Researcher: The target is an SMI1/KNR4 family protein from Pseudomonadota, possibly one domain of it: MAKFELYAAEQLPQGFEFPAEIKDFAATGKHPDLGPWWFIDANSRAGKLAYSARQHDGRNLIPFAKVDDGRGDVACFDGDDLSGDPKVLMLVLDDSGRSYSFTNFSQWKAAALKDAAN

The starting binder is this nanobody: EVQLLESGGGEVQPGGSLRLSCAASGFILVFFSMSWYRQAPGKQREWVSTITSSERITYAESVKGRFTISRDNAKNTLYLQMSSLRAEDTAVYYCAKVAPFRSLYGKSPSDYDYWGQGTLVTVKP

Folding the sequences together gives this model.
């Protein structure tokens, strides 16, 4: 995958830090094949729309990945988690009613890798 | 609920152009993968083009270089710009939304959960 941009500091909650691993992926474009999951470029059309759509959710969401297999799921960091290893909260934009989360980026990545293996 | 409504079909001379539209409601079109299909009389539905939620675009070999898929987020509308039209392009054209948990590289009609009603394109002999 190519390099991508994460959201800029002025778009982020005060004190929020992206996990080091996704910063490295963004800067280098080197990451595992995540199958249908792709990292959102903040400056892309999708990145701008995801940023806008998060405002209607009520949680302080920072989008970073989208699945491209017909699901309406956007993976987001919890912008209220200032630990530097934030929870991953799913923004589900289809009408399935699903709600789910991951402890951190590594746990989300492990799940995405499992989707890629199938 | 989810609805897809095609328009822009009509009659055109060989070598002519048409733009088809597919107005979507009930979902934010840009976050989903969308395709155009067509069905000529007596034939099965044929895949024409796909635009994915990551904005990757693919075309059937028979239309490559002549057709362009696009979308307008403000209007929540998918487009198919057709040019250099030929008699074999005569068909009913459908837009379709990819169903959850489907391979976007599969081109089976069963990979789609919502379809429009179709719009007829006729290219005169």
């Amino acid at each position: 995958m190519a390099k991508f941009e994460l959201y800029a500091a002025e778009q982020l909650p005060q004190g929020f830090e992206f996990p080091a691993e996704i910063k490295d992926f963004a800067a280098t474009g080197k990451h595992p094949d995540l199958g249908p999951w792709w990292f959102i470029d903040a400056n892309s059309r999708a990145g701008k729309l995801a940023y806008s759509a998060r405002q209607h959710d009520g949680r302080n969401l920072i989008p970073f990945a989208k699945v491209d297999d017909g699901r309406g799921d956007v993976a987001c960091f919890d912008g209220d988690d200032l630990s530097g290893d934030p929870k991953v909260l799913m923004l589900v934009l289809d009408d399935s009613g699903r709600s789910y989360s991951f402890t951190n980026f590594s746990q989300w990545k492990a799940a995405a890798l499992k989707d890629a293996a199938n | 609920e989810v609805q897809l409504l095609e328009s822009g079909g009509g009659e055109v001379q060989p070598g002519g152009s048409l733009r088809l539209s597919c107005a979507a409601s009930g979902f934010i079109l840009v976050f989903f993968s969308m395709s155009w299909y067509r069905q000529a009389p007596g034939k099965q539905r044929e895949w024409v083009s796909t635009i994915t939620s990551s904005e990757r675009i693919t075309y059937a070999e028979s239309v490559k270089g002549r057709f362009t898929i696009s979308r307008d987020n403000a209007k929540n509308t998918l487009y198919l710009q057709m040019s250099s039209l030929r008699a074999e392009d005569t068909a009913v054209y459908y837009c379709a939304k990819v169903a959850p948990f489907r391979s976007l590289y599969g081109k089976s009609p069963s990979d789609y959960d919502y379809w429009g009603q179709g719009t007829l394109v006729t290219v005169k002999p």

Where do they meet?

Modeller: The structures and outcomes here are all computed, and none has been measured. Numbering runs sequentially along each chain, not by an antibody scheme.

The target offers a helix bearing Arg45, Ala46, Leu49 and Ala50, strand residues Trp38 and Lys66, a loop from Asp68 to Gly72, and another with Leu93 and Asp94. The nanobody's CDR1 spans the helix and loops, CDR2 gathers around target Asp68, and CDR3 runs along target Asp69.

Researcher: What does S33P do in CDR1?

Modeller: Computed binding goes up. Binder Ser33 hydrogen-bonds to target Asp68, whereas proline gives up that bond and rests against Asp68 and Gly70. Its ring probably fits this target loop more snugly, and may also stiffen CDR1. This variant becomes the parent, the best design so far, on which the next swap is made.

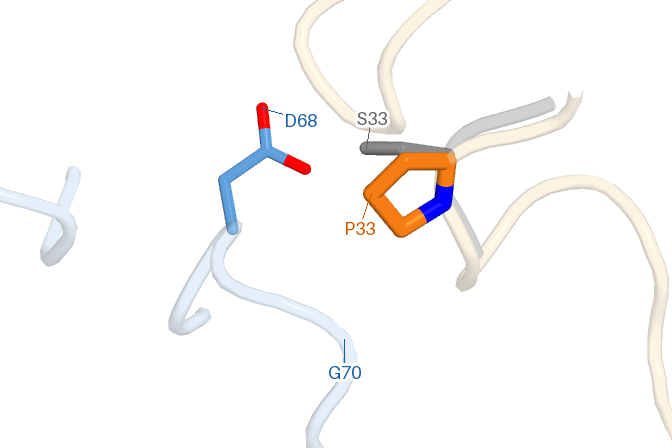
S33P beside target Asp68 and Gly70, with the old side chain in gray, the new one in orange and target residues in blue. Each close-up shows one of several predicted models, with close polar atoms joined by dashes; the discussion ignores those that don't recur across predictions.

Researcher: How about F31Q+F101R, in CDR1 and CDR3?

Modeller: The pair scores below the parent and is dropped. Binder Phe31 nestles among target Leu49, Ala50, Lys66 and Leu93. Glutamine keeps the backbone hydrogen bond to Lys66 but otherwise meets only Leu93. Binder Arg101 keeps its backbone bond to target Asp69 but loses Phe101's contact with target Arg71, a like charge. Binder Val30 and Asn73 also leave the helix, though Ser53 gains target Lys66. Lost hydrophobic contact is a plausible cause, but this round cannot separate the swaps.

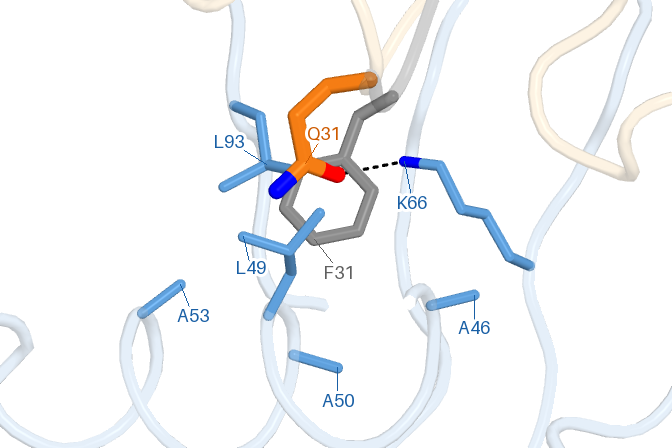
F31Q with target Ala46, Leu49, Ala50, Ala53, Lys66 and Leu93.

Researcher: And V30F+L104P, in the same two loops?

Modeller: Predicted affinity increases greatly, and both swaps join the parent. Binder Val30 reaches only target Leu49, while phenylalanine spreads along the helix over Arg45, Ala46 and Leu49. Binder Leu104 leans on target Asp68, whereas proline merely grazes Asp68 and Asp69. Binder Asn73 loses target Arg45. The wider helix coverage looks the likelier source of the gain, though proline could contribute by shaping CDR3.

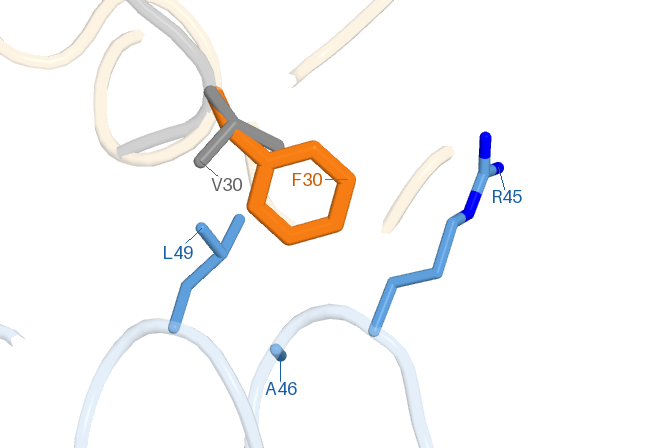
V30F with target Arg45, Ala46 and Leu49.

Researcher: What happens with F32G in CDR1?

Modeller: Computed binding goes down sharply, so the parent stays. Binder Phe32 lies against target Arg71, Gly72 and Asp94, bridging two loops. The glycine variant cannot be placed reliably on the target, so its contacts are unknown. Presumably removing the ring leaves a gap and loosens CDR1.

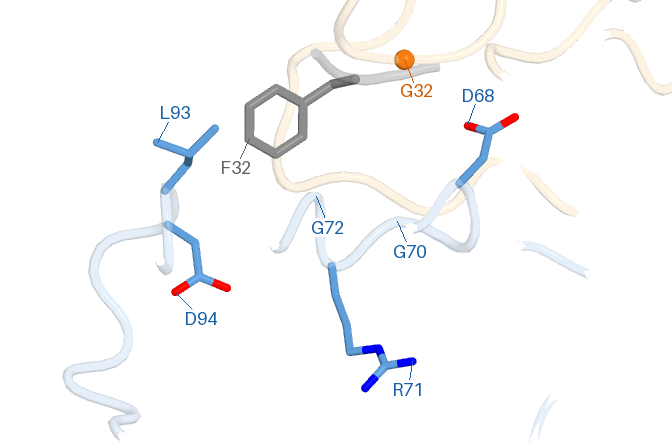
F32G with target Asp68, Gly70, Arg71, Gly72, Leu93 and Asp94.

Researcher: Moving to CDR2, what about S54Y?

Modeller: It is predicted to be harmful and is not kept. Binder Ser54 touches target Trp38 and hydrogen-bonds to Asp68. Tyrosine retains the Trp38 contact without the bond. Binder Thr52 also loses its close fit against target Asp68, as does Val98 against Gly70. A short side chain seems necessary to put a hydroxyl beside that carboxylate.

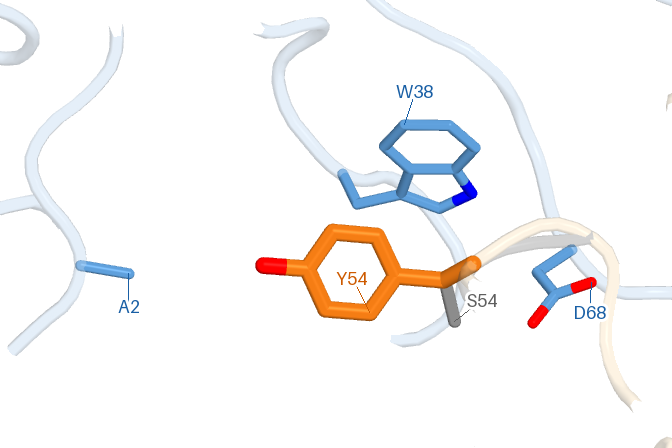
S54Y with target Ala2, Trp38 and Asp68.

Researcher: How does F30I compare?

Modeller: It scores below the parent, so Phe30 remains. Isoleucine holds target Leu49 but lets go of Arg45 and Ala46. Binder Phe31 picks up Ala46, while Pro100 loses target Arg71. Like valine, isoleucine is hydrophobic but apparently too short to cover this stretch of helix.

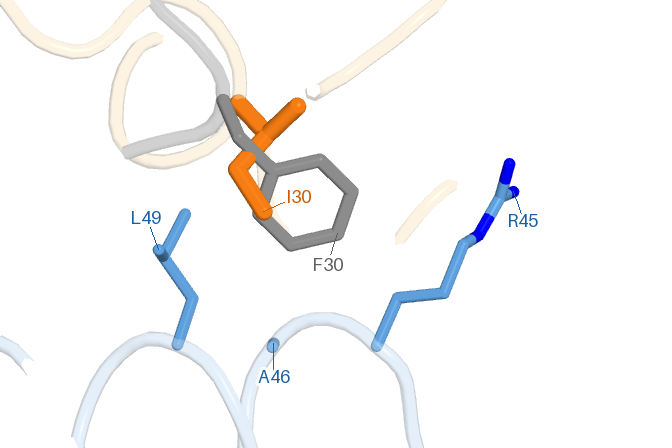
F30I with target Arg45, Ala46 and Leu49.

Researcher: What comes of S54L+P104Y?

Modeller: Predicted affinity decreases, and neither swap is carried forward. Binder Leu54 still meets target Trp38, but its side chain cannot hydrogen-bond to Asp68. Binder Tyr104 finds no lasting contact where proline skims the target loop, and Pro100 loses target Arg71. The missing bond echoes S54Y, although either swap could be responsible here.

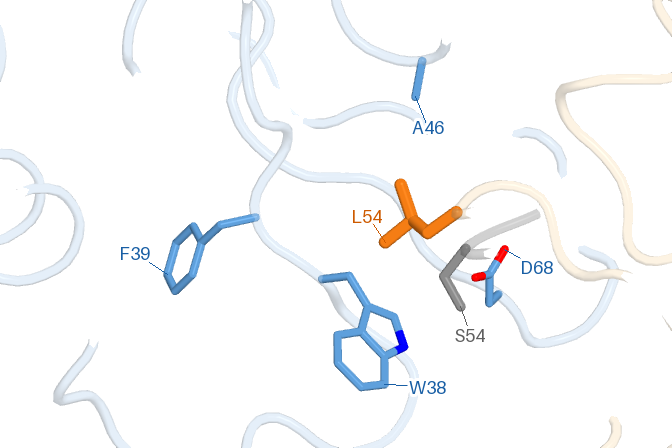
S54L with target Trp38, Phe39, Ala46 and Asp68.

Researcher: And P33A?

Modeller: Computed binding goes down, so proline stays. In this parent, binder Pro33 sits against target Gly70. Alanine has no consistent partner, and binder Val98 loses Gly70 too. Since serine also scores below proline, the ring's shape or rigidity probably matters more than simply being small.

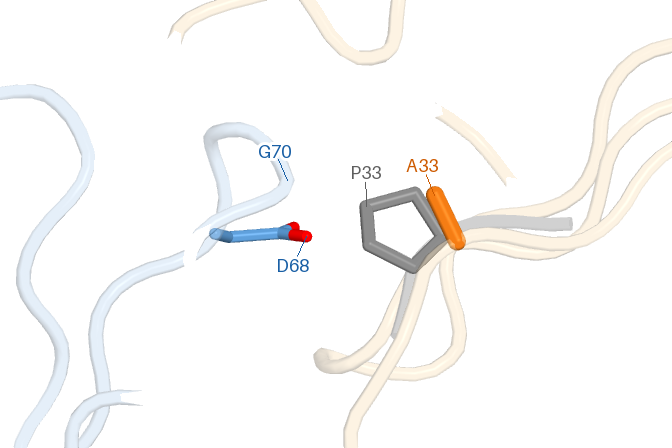
P33A with target Asp68 and Gly70.

Researcher: What does V98L do in CDR3?

Modeller: It is predicted to be helpful and enters the parent. Binder Val98 touches only target Gly70, while leucine reaches Asp69 as well. Binder Pro33 shifts from target Gly70 to Asp68, and Pro100 loses target Arg71. Glycine leaves the loop's backbone accessible, and the longer side chain likely covers it better.

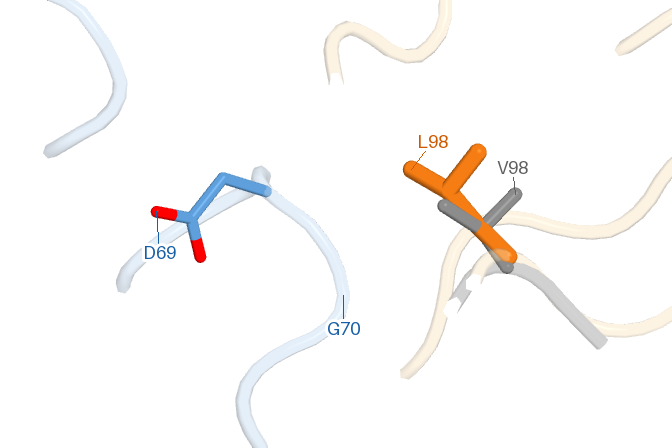
V98L with target Asp69 and Gly70.

Researcher: What about its neighbour, with A99N?

Modeller: That scores far below the parent and is discarded. Binder Ala99 only brushes target Asp69 and Gly70, and the asparagine variant gives no trustworthy bound arrangement. Such light contacts don't explain so large a drop. A bigger, polar side chain may disturb the shape of CDR3.

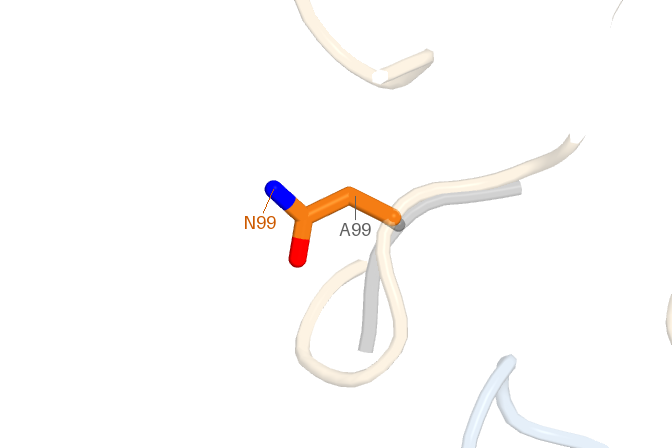
A99N, with no target residue near enough to be drawn.

Researcher: How does F30V+F31Y fare?

Modeller: Predicted affinity decreases steeply, so both phenylalanines stay. Binder Val30 keeps target Leu49 but loses Arg45 and Ala46. Binder Tyr31 retains target Leu49, Leu93 and the backbone bond to Lys66, but trades close contact with Ala50 and Lys66 for Ala53. The binder's own framework Arg71 now sits near target Arg45, a like charge, and Pro33 loses target Asp68. Reduced helix coverage and a hydroxyl in a largely nonpolar spot may both contribute, but their shares are unresolved.

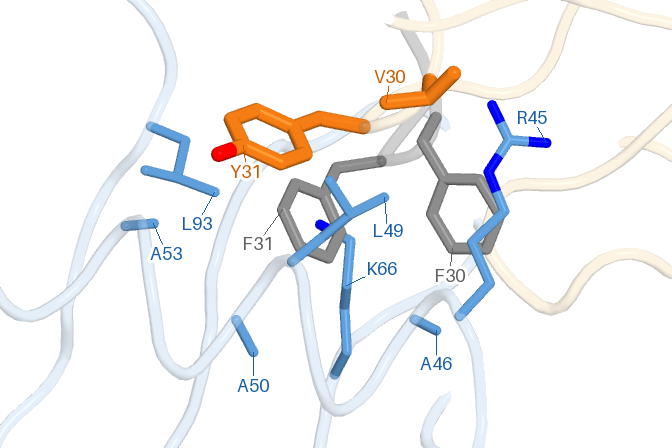
F30V+F31Y with target Arg45, Ala46, Leu49, Ala50, Ala53, Lys66 and Leu93.

Researcher: And F31L on its own?

Modeller: Computed binding goes down, leaving the parent as it is. Leucine preserves the backbone bond to target Lys66 but loses the ring's fit against Leu49, Ala50, Lys66 and Leu93. This round isolates binder position 31 and suggests that hydrophobicity is not enough without phenylalanine's size and flat shape.

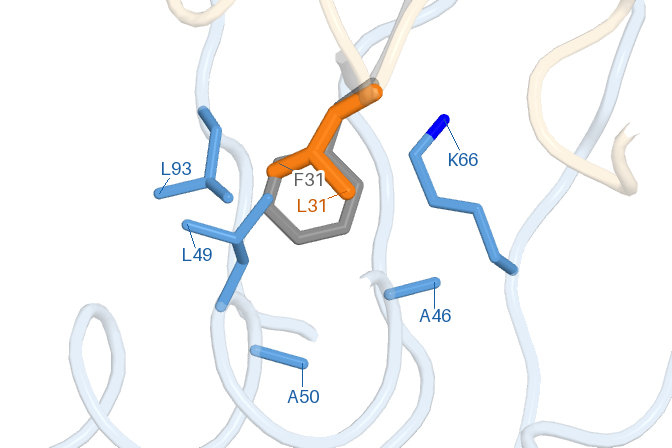
F31L with target Ala46, Leu49, Ala50, Lys66 and Leu93.

Researcher: What about the same swap next door, F32L?

Modeller: It is predicted to be harmful, so Phe32 is retained. In this parent the ring touches target Gly70, Arg71, Gly72 and Asp94, while leucine reaches only Gly70 and Arg71. Alongside the larger loss with glycine, this suggests that leucine partly fills a space the aromatic ring spans.

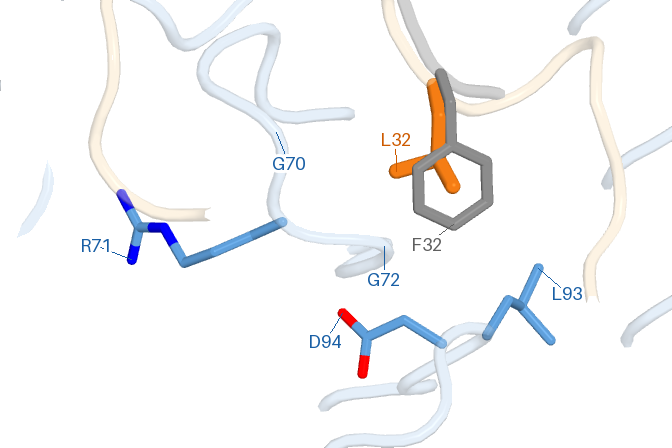
F32L with target Gly70, Arg71, Gly72, Leu93 and Asp94.

Researcher: What does F101Q do?

Modeller: Predicted affinity is about the same, and the parent is unchanged. Like binder Phe101, glutamine lies against target Arg71 and bonds backbone to backbone with Asp69. An aromatic ring appears unnecessary here. That hints that F31Q drives the loss in F31Q+F101R, though arginine at 101 could carry its own cost.

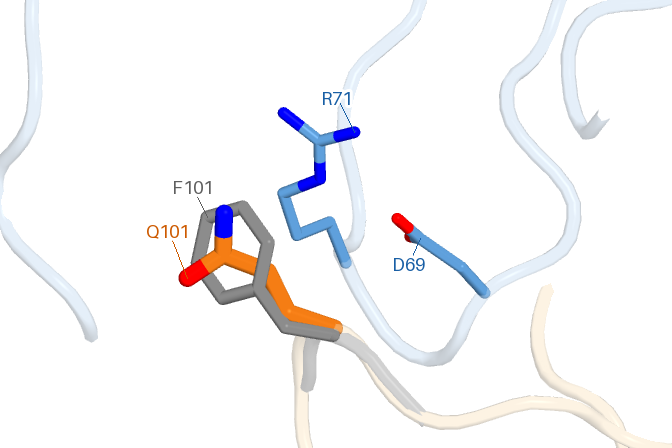
F101Q with target Asp69 and Arg71.

Researcher: And R102N, also in CDR3?

Modeller: It is predicted to be harmless, but brings no clear gain and is not adopted. Either residue forms the main-chain hydrogen bond with target Asp69, and with asparagine, binder Pro100 gains contact with target Gly70. Arginine's charge seems to add little, despite the acidic target residues nearby.

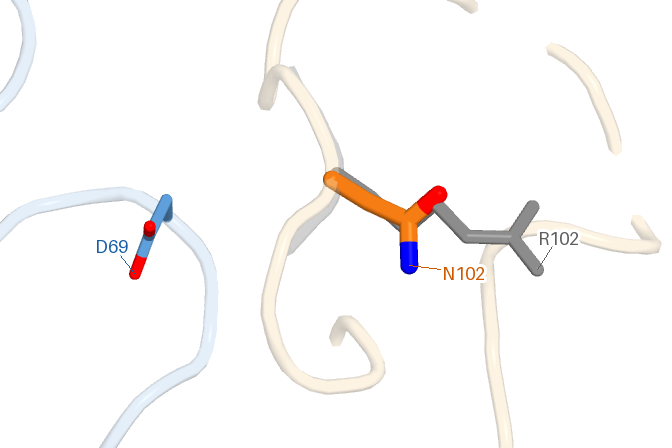
R102N with target Asp69.

Researcher: Which design ranks highest overall?

Modeller: The one carrying V30F+S33P+V98L+L104P. Its computed binding is far above that of the start, and its interface is predicted with confidence. Its sequence is: EVQLLESGGGEVQPGGSLRLSCAASGFILFFFPMSWYRQAPGKQREWVSTITSSERITYAESVKGRFTISRDNAKNTLYLQMSSLRAEDTAVYYCAKLAPFRSPYGKSPSDYDYWGQGTLVTVKP

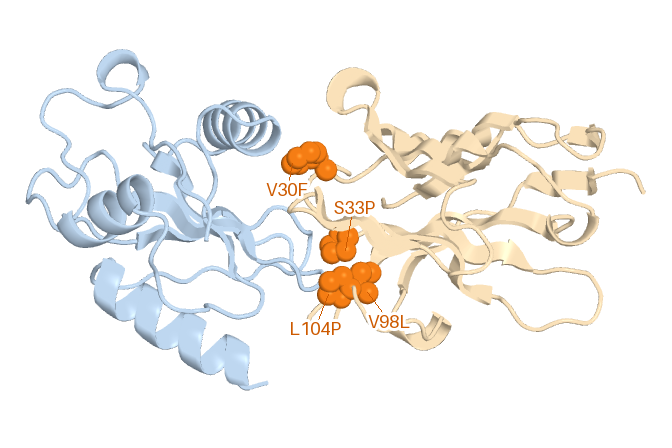
The whole final complex, with the target in pale blue, the binder in pale orange and side chains that differ from the start as orange spheres.

Researcher: So what does this target want from a binder?

Modeller: The predictions favor a row of phenylalanines in CDR1: Phe30 along the target helix, Phe31 between that helix and target Lys66 and Leu93, and Phe32 bridging the loops at target Arg71 and Asp94. They also favor binder Pro33 and Leu98 against the target's Asp68 to Gly70 stretch.

In CDR2, they favor a small hydroxyl at 54, which joins binder Thr52 and Ser53 in hydrogen-bonding to target Asp68. Binder Glu55 forms a salt bridge with target Arg45, though no swap tests it. Binder positions 101 and 102 hold target Asp69 through their backbones and tolerate glutamine and asparagine respectively, while Pro104's own contribution is unresolved.

The changes to avoid, on these predictions, are smaller side chains at binder positions 30 to 32, serine or alanine at 33, bulky residues at 54 and asparagine at 99.